Editing an antibody against a Vibrio DUF2804 protein

The starting design is an antibody Fv that sits across a patch of strands and loops on a DUF2804 domain-containing protein from Vibrio. All structures and binding effects described here come from computation, not experiment.

Target: SLKNNNLVSFDLTPSLRPQPQSLPLMLSTPTGYSGWTYTQKHNALTVTGNLFILGEEQDLSQVAAGYDFSAGYMRRETSWRWASINHKDGDKSLGLNLAAGVNETGFCENVLWVDGERHLLNPVQFQFSRQNPRTDWRITSEDGCVDLVFEPINQRSEKKNFWFLKSNFRQYIGHFSGFVVDGNGSKHELDGVVGLTEDHYAKW

Starting design: VH: EVQLVESGGGLVQPGGSLRLSCAASGFTIDDVQMHWVRQAPGKGLEWVAYINPGFEGTYYADSVKGRFTISADTSKNTAYLQMNSLRAEDTAVYYCARIDILSRYRRIDYWGQGTLVTVSS VL: DIQMTQSPSSLSASVGDRVTITCRASQSVYKKLAWYQQKPGKAPKLLIYSASNLQSGVPSRFSGSRSGTDFTLTISSLQPEDFATYYCQQYLIKPYTFGQGTKVEIK

Here is the predicted structure of the unmutated complex.
Amino acid sequence: SLKNNNLVSFDLTPSLRPQPQSLPLMLSTPTGYSGWTYTQKHNALTVTGNLFILGEEQDLSQVAAGYDFSAGYMRRETSWRWASINHKDGDKSLGLNLAAGVNETGFCENVLWVDGERHLLNPVQFQFSRQNPRTDWRITSEDGCVDLVFEPINQRSEKKNFWFLKSNFRQYIGHFSGFVVDGNGSKHELDGVVGLTEDHYAKW
Amino acid sequence: EVQLVESGGGLVQPGGSLRLSCAASGFTIDDVQMHWVRQAPGKGLEWVAYINPGFEGTYYADSVKGRFTISADTSKNTAYLQMNSLRAEDTAVYYCARIDILSRYRRIDYWGQGTLVTVSS
Amino acid sequence: DIQMTQSPSSLSASVGDRVTITCRASQSVYKKLAWYQQKPGKAPKLLIYSASNLQSGVPSRFSGSRSGTDFTLTISSLQPEDFATYYCQQYLIKPYTFGQGTKVEIK
């Protein structure tokens, strides 16, 4: 079984700070509910404040974080695959948001942040086995600018059934290896970088 | 000190079965992948299977899929390889090995001494 | 599956020689390449991981490098204990695969 340490406390609320001139991904897209959805995402942000896990203060100077915000009207059925990296190594940072299977959007939510600089990426495909969740995921783009292997460490799952909502949610933490090419043509190789993937389906 | 000790090898007839054990000490197998790698006499190394006991994931090489089953008992800190329908080409020294899944560099860092499996009439 | 092709399959060298062993992957494995040393009757021992990182406890005369899909293990000054068989291994994509081995023998 996985070790679960439930004693987490905050001395101060952590806050997220973008690097100067770093821009989030900001998108307004139509939905199947005769409306729109606004999405804002920003990865590889600097974290300040204090965090304690099992009474041990964590060193936030090498921690990167991100947020994912949405507002508007949701479709009654959604399905997506998602990957997210928030990585910091000294003064260098790399943020990545990749998604596929958001059925009502004609827009790509794929973004790379290199030292805070935003680079939009082309669509990607996720190759994984839902029946055998221990297998690696492969994430590729047709233009060859994204080619990643994700090796899961652990999984978090949640299944919620309300009288008006069904949701099946699987989120994995693991290591990414491979590369992403930025908008300047520079190749960024990843070697076991911690991040998240997600396989989600919801209907209400 | 990290140690891996294989046992259970021996002589078996084609079509027979054998169960290998890999007893681990110096670490908890919950935090690693346990791998089996084999080496036929005079030949190179061939990866066989792994299990992630903490995540309950398994993966097999095509050459053994359907015939071999990898498992683990975390309370005994031991991994197992159940080998069924054995063939002459399964004759090899079988090594147990580990990969620390919490390490970003995921590589085989420790090997056991190996146990010989001979499949012969 | 990713094929790993080692060369040479064997070599003869004298103590003190600089030895170079190469390994080519059939497709990109990025930095996920390891080198192992195996002596007769013994289990393999990890030397190099991530193409160029020296495993703890391994002498500094061993080094690894990468150029695209070509990887090189170098022993800068061969010692008597270095006569062994060397294997490369990719560990990016399962099934993990090994090169066929390079035997380093006394000249």

Numbering runs sequentially along each chain. Heavy-chain CDR-H2 lies near target Arg134 and Pro152, while CDR-H3 reaches from target Ile153 to Asp191. The light chain meets the target's acidic Asp136, Glu151, Glu189 and Asp191. Each step edits the incumbent, the best design so far, and is compared with it.

Q: Heavy-chain Asp30 has no stable target contact, while light-chain Lys94 forms salt bridges with target Asp136 and Glu151. What do heavy-chain D30S and light-chain K94R do together?

A: The pair ranks far worse and is dropped. The complex cannot be modelled reliably. Arginine keeps the charge but may fit poorly between the acids, though either edit could be responsible.

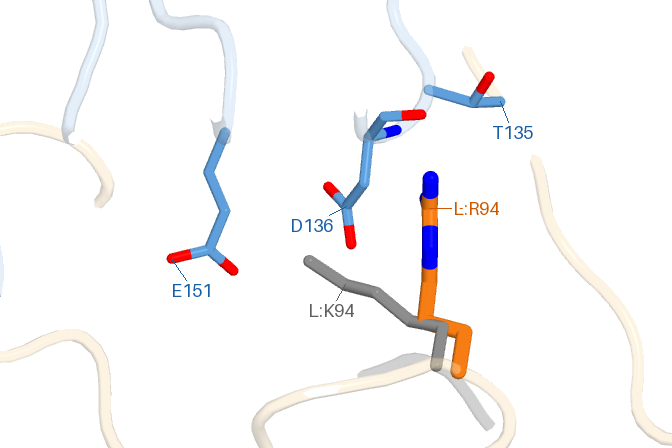
Light-chain K94R near target Asp136 and Glu151, with the old side chain gray, the new one orange and target residues blue. Throughout, dashed lines are the polar contacts of just the one model drawn; the text follows the consensus of the predictions, so the two can differ.

Q: Heavy-chain Phe55 rests against target Arg134, Pro152, Asn154, Gln155 and Tyr172, and has a backbone hydrogen bond with Arg134. How does F55M fare?

A: It is predicted to be helpful and enters the incumbent. Met55 touches target Arg134 and Asn154, and heavy-chain Arg106 gains a salt bridge with target Glu151. A flexible hydrophobic side chain may let the loops settle better than a rigid ring does.

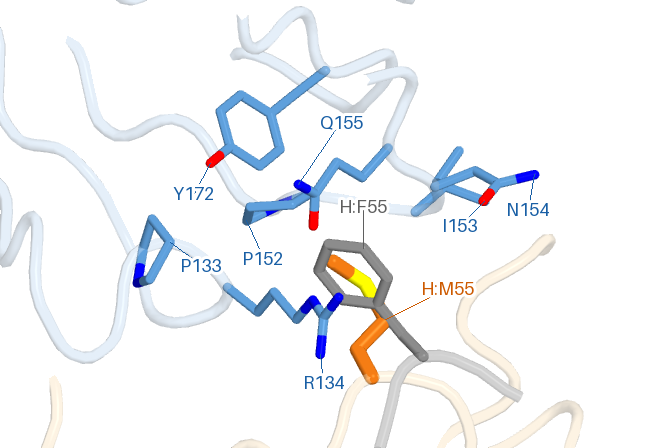
Heavy-chain F55M among target Arg134, Pro152, Asn154 and Tyr172.

Q: Light-chain Ser50 hydrogen-bonds to target Asp191. What happens with S50N?

A: The design ranks far worse, with no dependable placement on the target, so serine stays. Asparagine can also donate hydrogen bonds, but its extra bulk may crowd the residues around target Asp191.

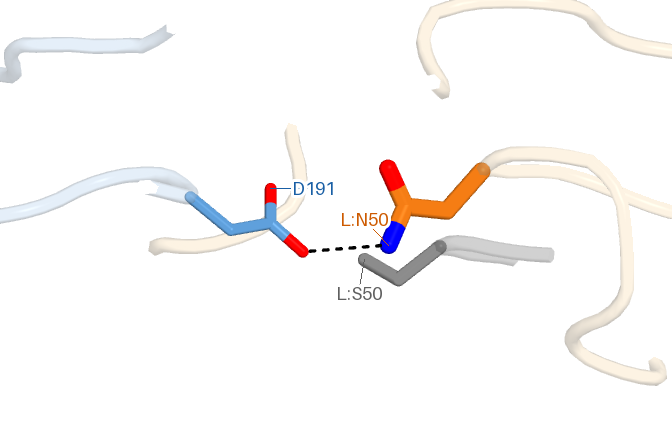
Light-chain S50N beside target Asp191.

Q: Heavy-chain Asn52 makes no lasting contact with the target. What does N52Q do?

A: This ranks better and becomes the incumbent. Gln52 hydrogen-bonds to the backbone of target Pro152, and heavy-chain Met55 now meets target Tyr172. The longer side chain probably spans a gap that asparagine cannot.

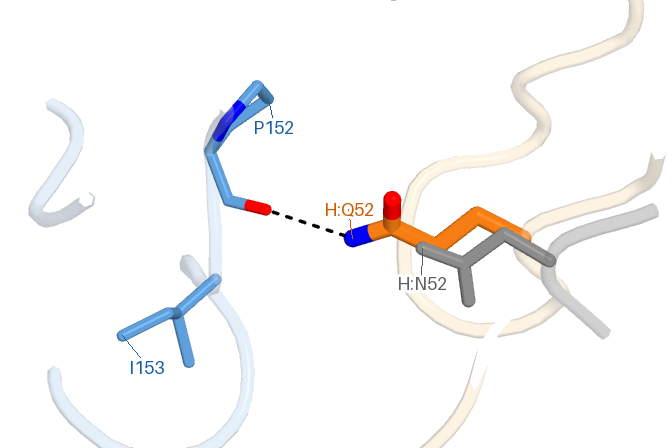
Heavy-chain N52Q with target Pro152 and Ile153.

Q: Heavy-chain Tyr59 lies against target Ser129 and Gln131, and light-chain Tyr30 against target Gly178. What follows from heavy-chain Y59V with light-chain Y30T?

A: The pair is predicted to be harmless, but is not adopted. Val59 touches target Thr135, Thr30 touches target Gly178 and Glu189, and light-chain Lys31, Leu92 and Lys94 pick up contacts. These may offset the missing rings.

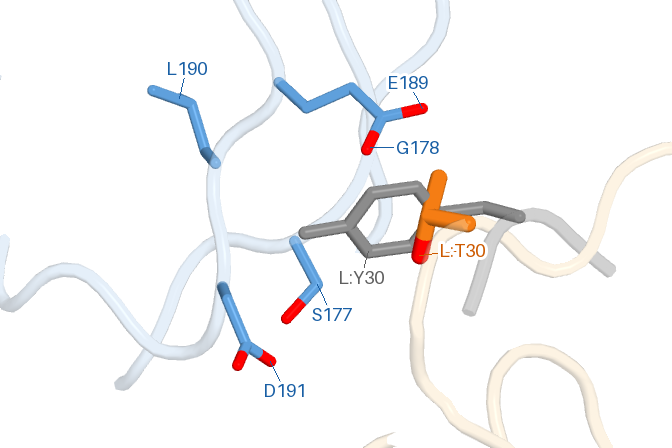
Light-chain Y30T near target Gly178 and Glu189.

Q: Heavy-chain Arg104 hydrogen-bonds to the backbone of target Asp191 and touches target Gly192, while heavy-chain Tyr105 leans on Asp191. How do R104T and Y105L fare together?

A: They rank far worse and are discarded. Thr104 contacts target His175 and Gly192, but Leu105 finds no steady partner. Light-chain Lys32 and Ser50 lose their hydrogen bonds to target Ser177 and Asp191, respectively. The cluster around Asp191 seems to loosen, though the edits cannot be judged separately.

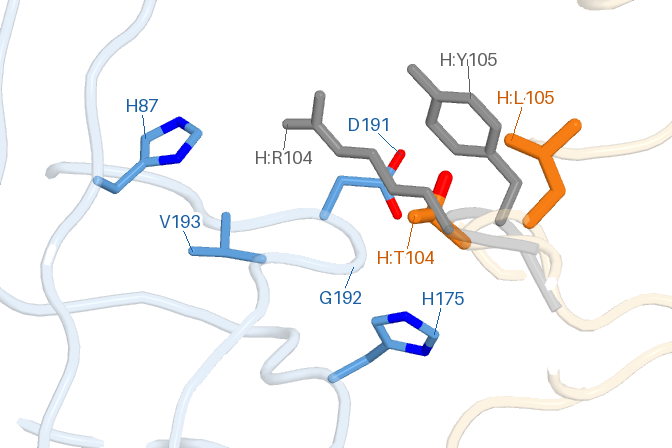
Heavy-chain R104T and Y105L by target His175, Asp191 and Gly192.

Q: Heavy-chain Thr58 grazes target Asn132 and Thr135. Light-chain Lys32 hydrogen-bonds to target Ser177 and forms a salt bridge with target Asp191. What about heavy-chain T58I with light-chain K32L?

A: The combination is predicted to be very harmful and is rejected. No trustworthy binding geometry emerges. Leucine can neither pair with an acid nor donate a side-chain hydrogen bond, making K32L the likelier cause, though it is not tested alone.

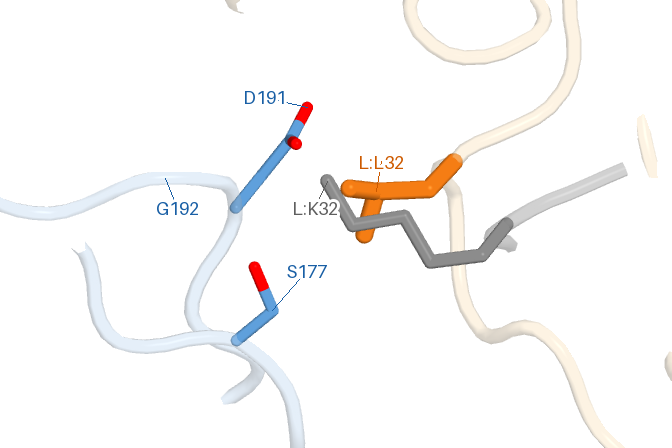
Light-chain K32L facing target Ser177 and Asp191.

Q: Heavy-chain Gly54 has no consistent target contact. What does G54A change?

A: The ranking hardly moves, and glycine stays. Ala54 only brushes target Ile153 and Asn154, suggesting room for a methyl group but little reward.

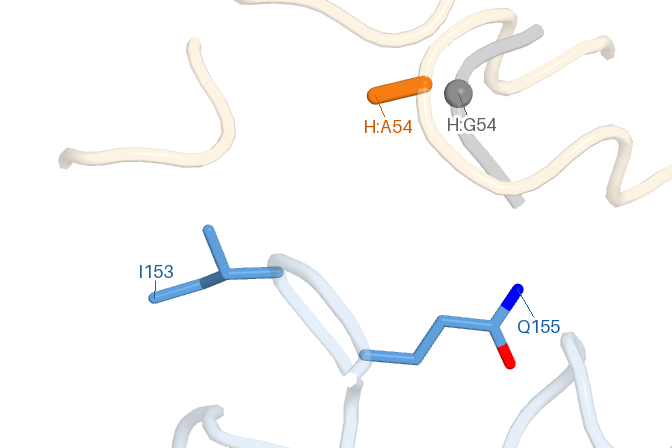
Heavy-chain G54A near target Ile153 and Gln155.

Q: Heavy-chain Gly57 skims target Asn132, Arg134 and Thr135, and heavy-chain Tyr105 rests on target Asp191. What comes of G57K with Y105R?

A: The result ranks far worse and is set aside, its position on the target uncertain. Lysine may crowd the loop or repel target Arg134, and arginine may not replace the ring's packing. Either or both could matter.

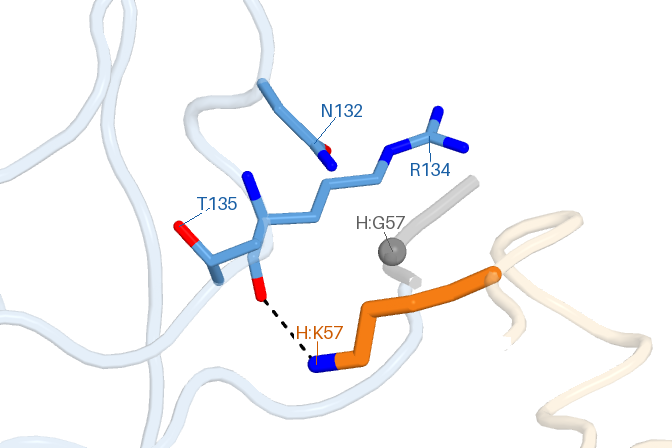
Heavy-chain G57K beside target Asn132, Arg134 and Thr135.

Q: Light-chain Tyr30 touches target Gly178. How does Y30F compare?

A: It ranks about level, so the incumbent stands. Phe30 spreads over target Ser177, Gly178 and Glu189 through Asp191. Light-chain Lys31 gains a salt bridge with target Glu189, while light-chain Ser50 loses its bond to target Asp191. The gains and loss may cancel, and the tyrosine hydroxyl appears dispensable.

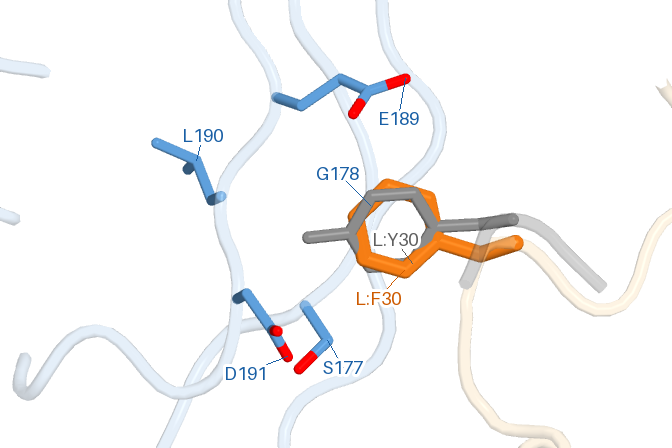
Light-chain Y30F among target Ser177, Gly178, Glu189 and Asp191.

Q: Heavy-chain Arg104 touches target Gly192 and bonds to the backbone of target Asp191. What does R104G do?

A: Removing the side chain is predicted to be harmless, though the edit is not kept. Gly104 makes only glancing contact with target His175, Asp191 and Gly192. Arginine thus seems optional, which points to Y105L or a poorly fitting threonine in the earlier pair.

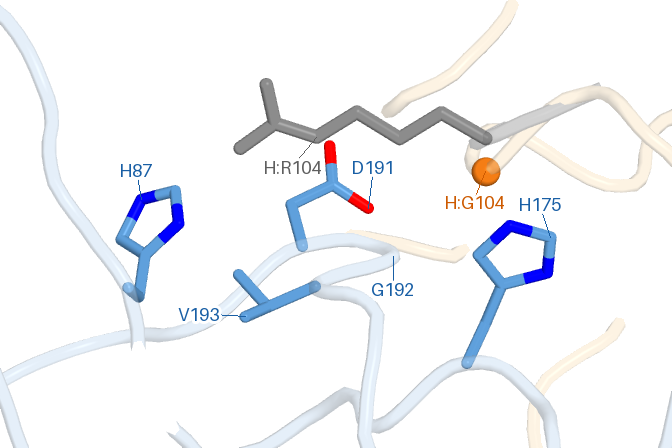
Heavy-chain R104G near target His175, Asp191 and Gly192.

Q: Heavy-chain Thr58 lightly touches target Asn132 and Thr135. What is the effect of T58K?

A: The rank is essentially unchanged, and threonine remains. Lys58 is just as loosely engaged with those residues, so the position looks peripheral. That adds to the suspicion on light-chain K32L.

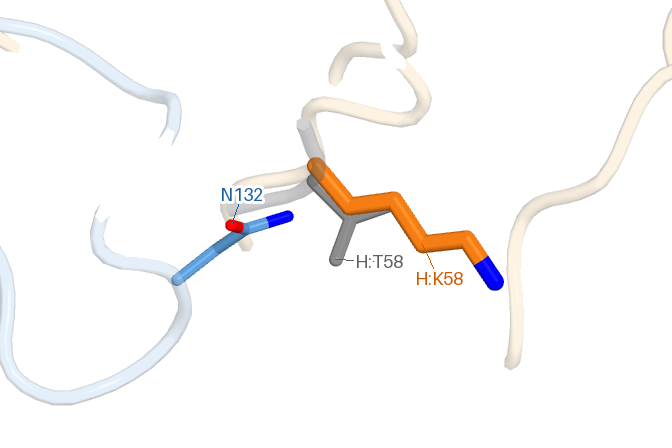
Heavy-chain T58K beside target Asn132.

Q: Heavy-chain Glu56 has a salt bridge with target Arg134 and a backbone hydrogen bond with target Asn132. How does E56Q fare?

A: It is predicted to be neutral and is not carried forward. Gln56 merely grazes both residues. The salt bridge may be worth little, as is common where water can reach.

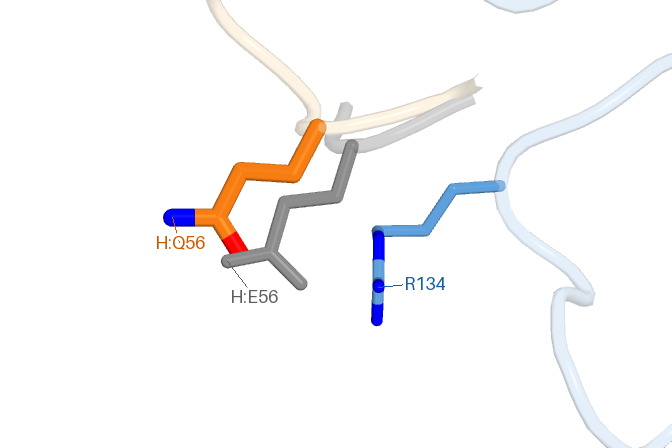
Heavy-chain E56Q next to target Arg134.

Q: Heavy-chain Ser103 brushes target His175, and light-chain Tyr30 sits on target Gly178. What do heavy-chain S103D and light-chain Y30V do?

A: Together they rank better, and both join the incumbent. Asp103 still only brushes target His175, while Val30 meets target Gly178 and Glu189. Heavy-chain Arg104 adds a hydrogen bond to the backbone of target Gly192. Light-chain Leu92 and Lys32 now press against target Ser177, though Lys32 loses its hydrogen bond there. The loops may fit more snugly, but neither edit can be credited alone.

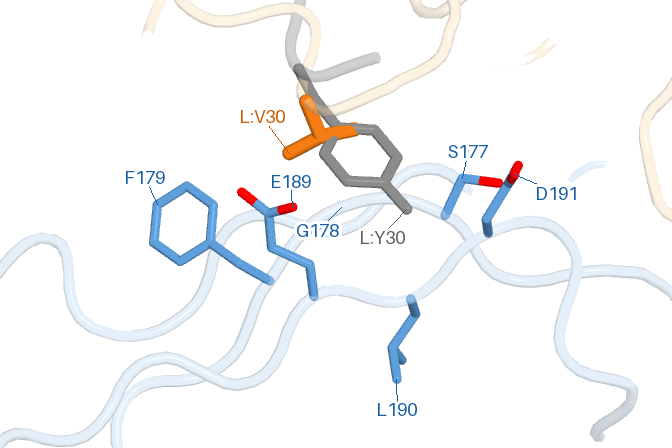
Light-chain Y30V near target Ser177, Gly178 and Glu189.

Q: Heavy-chain Arg104 now bonds to the backbone of target Asp191 and Gly192, while light-chain Gln27 has no regular target contact. What follows from heavy-chain R104Y with light-chain Q27F?

A: These are predicted to be strongly harmful and are left behind. Tyr104 contacts target His175 and Gly192, Phe27 reaches target Asp147, and heavy-chain Arg106 gains a salt bridge with target Glu151. However, heavy-chain Tyr105 comes off target Asp191. Since glycine is tolerated at 104, a ring displacing its neighbour is more plausible than a need for arginine, though Q27F may contribute.

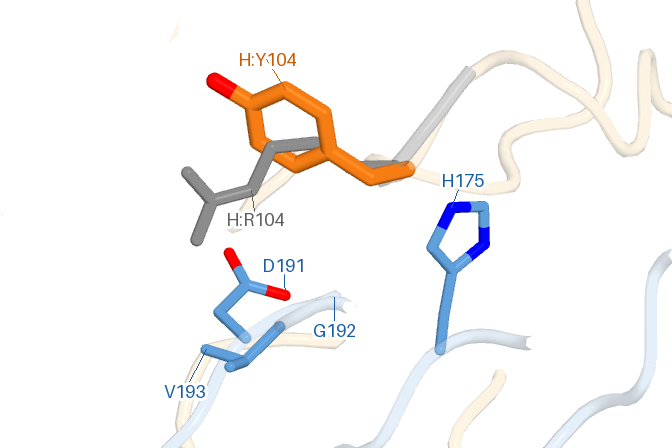
Heavy-chain R104Y by target His175, Asp191 and Gly192.

Q: Heavy-chain Gln52 now hydrogen-bonds to the backbone of target Pro152 and Ile153. What does Q52M do?

A: It ranks about the same, and glutamine stays. Met52 leans on target Arg134, while heavy-chain Met55 loses contact with target Pro152, Ile153 and Asn154. Heavy-chain Arg106 gains a salt bridge with target Glu151, and light-chain Lys94 gains packing against target Asp136. Reach may matter more at 52 than hydrogen bonding.

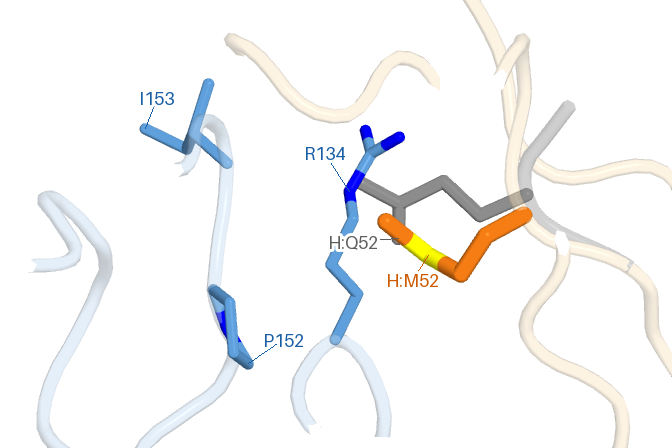
Heavy-chain Q52M among target Arg134, Pro152 and Ile153.

The best design overall carries heavy-chain N52Q, F55M and S103D with light-chain Y30V. It ranks far better than the start, and its interface is predicted with confidence.

Final design: VH: EVQLVESGGGLVQPGGSLRLSCAASGFTIDDVQMHWVRQAPGKGLEWVAYIQPGMEGTYYADSVKGRFTISADTSKNTAYLQMNSLRAEDTAVYYCARIDILDRYRRIDYWGQGTLVTVSS VL: DIQMTQSPSSLSASVGDRVTITCRASQSVVKKLAWYQQKPGKAPKLLIYSASNLQSGVPSRFSGSRSGTDFTLTISSLQPEDFATYYCQQYLIKPYTFGQGTKVEIK

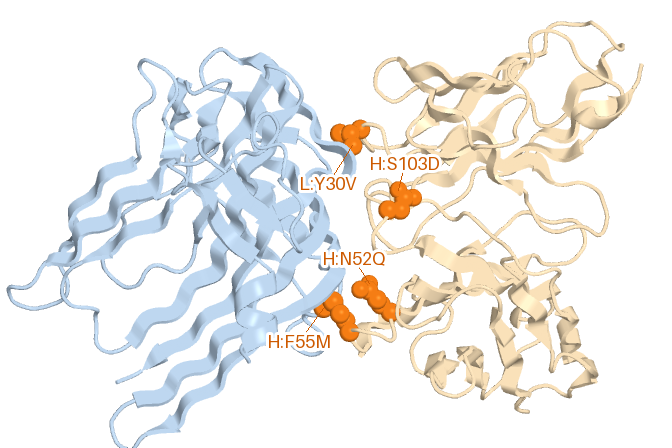
The final complex, with the target pale blue, the binder pale orange and side chains that differ from the start as orange spheres.

For this target, the predictions favor a close-fitting cluster around its Asp191: a small hydroxyl at light-chain 50 and, judging from paired edits, lysine at light-chain 32 and tyrosine at heavy-chain 105. Along target Pro152 to Gln155, they favor flexible, hydrophobic methionine at heavy-chain 55 and a long side chain at heavy-chain 52. Light-chain Lys94 and Arg66 supply positive charge to the target's acids, while heavy-chain Arg106 bonds to target strands and heavy-chain Ile101 and Leu102 cover target Ile153, though none of these is tested alone.

Light-chain 30 and heavy-chain 54, 56 and 58 appear more forgiving. The predictions argue against enlarging light-chain Ser50 and, less certainly, against replacing light-chain Lys32, Lys94 or heavy-chain Tyr105, or adding bulk at heavy-chain 57 or a ring at heavy-chain 104.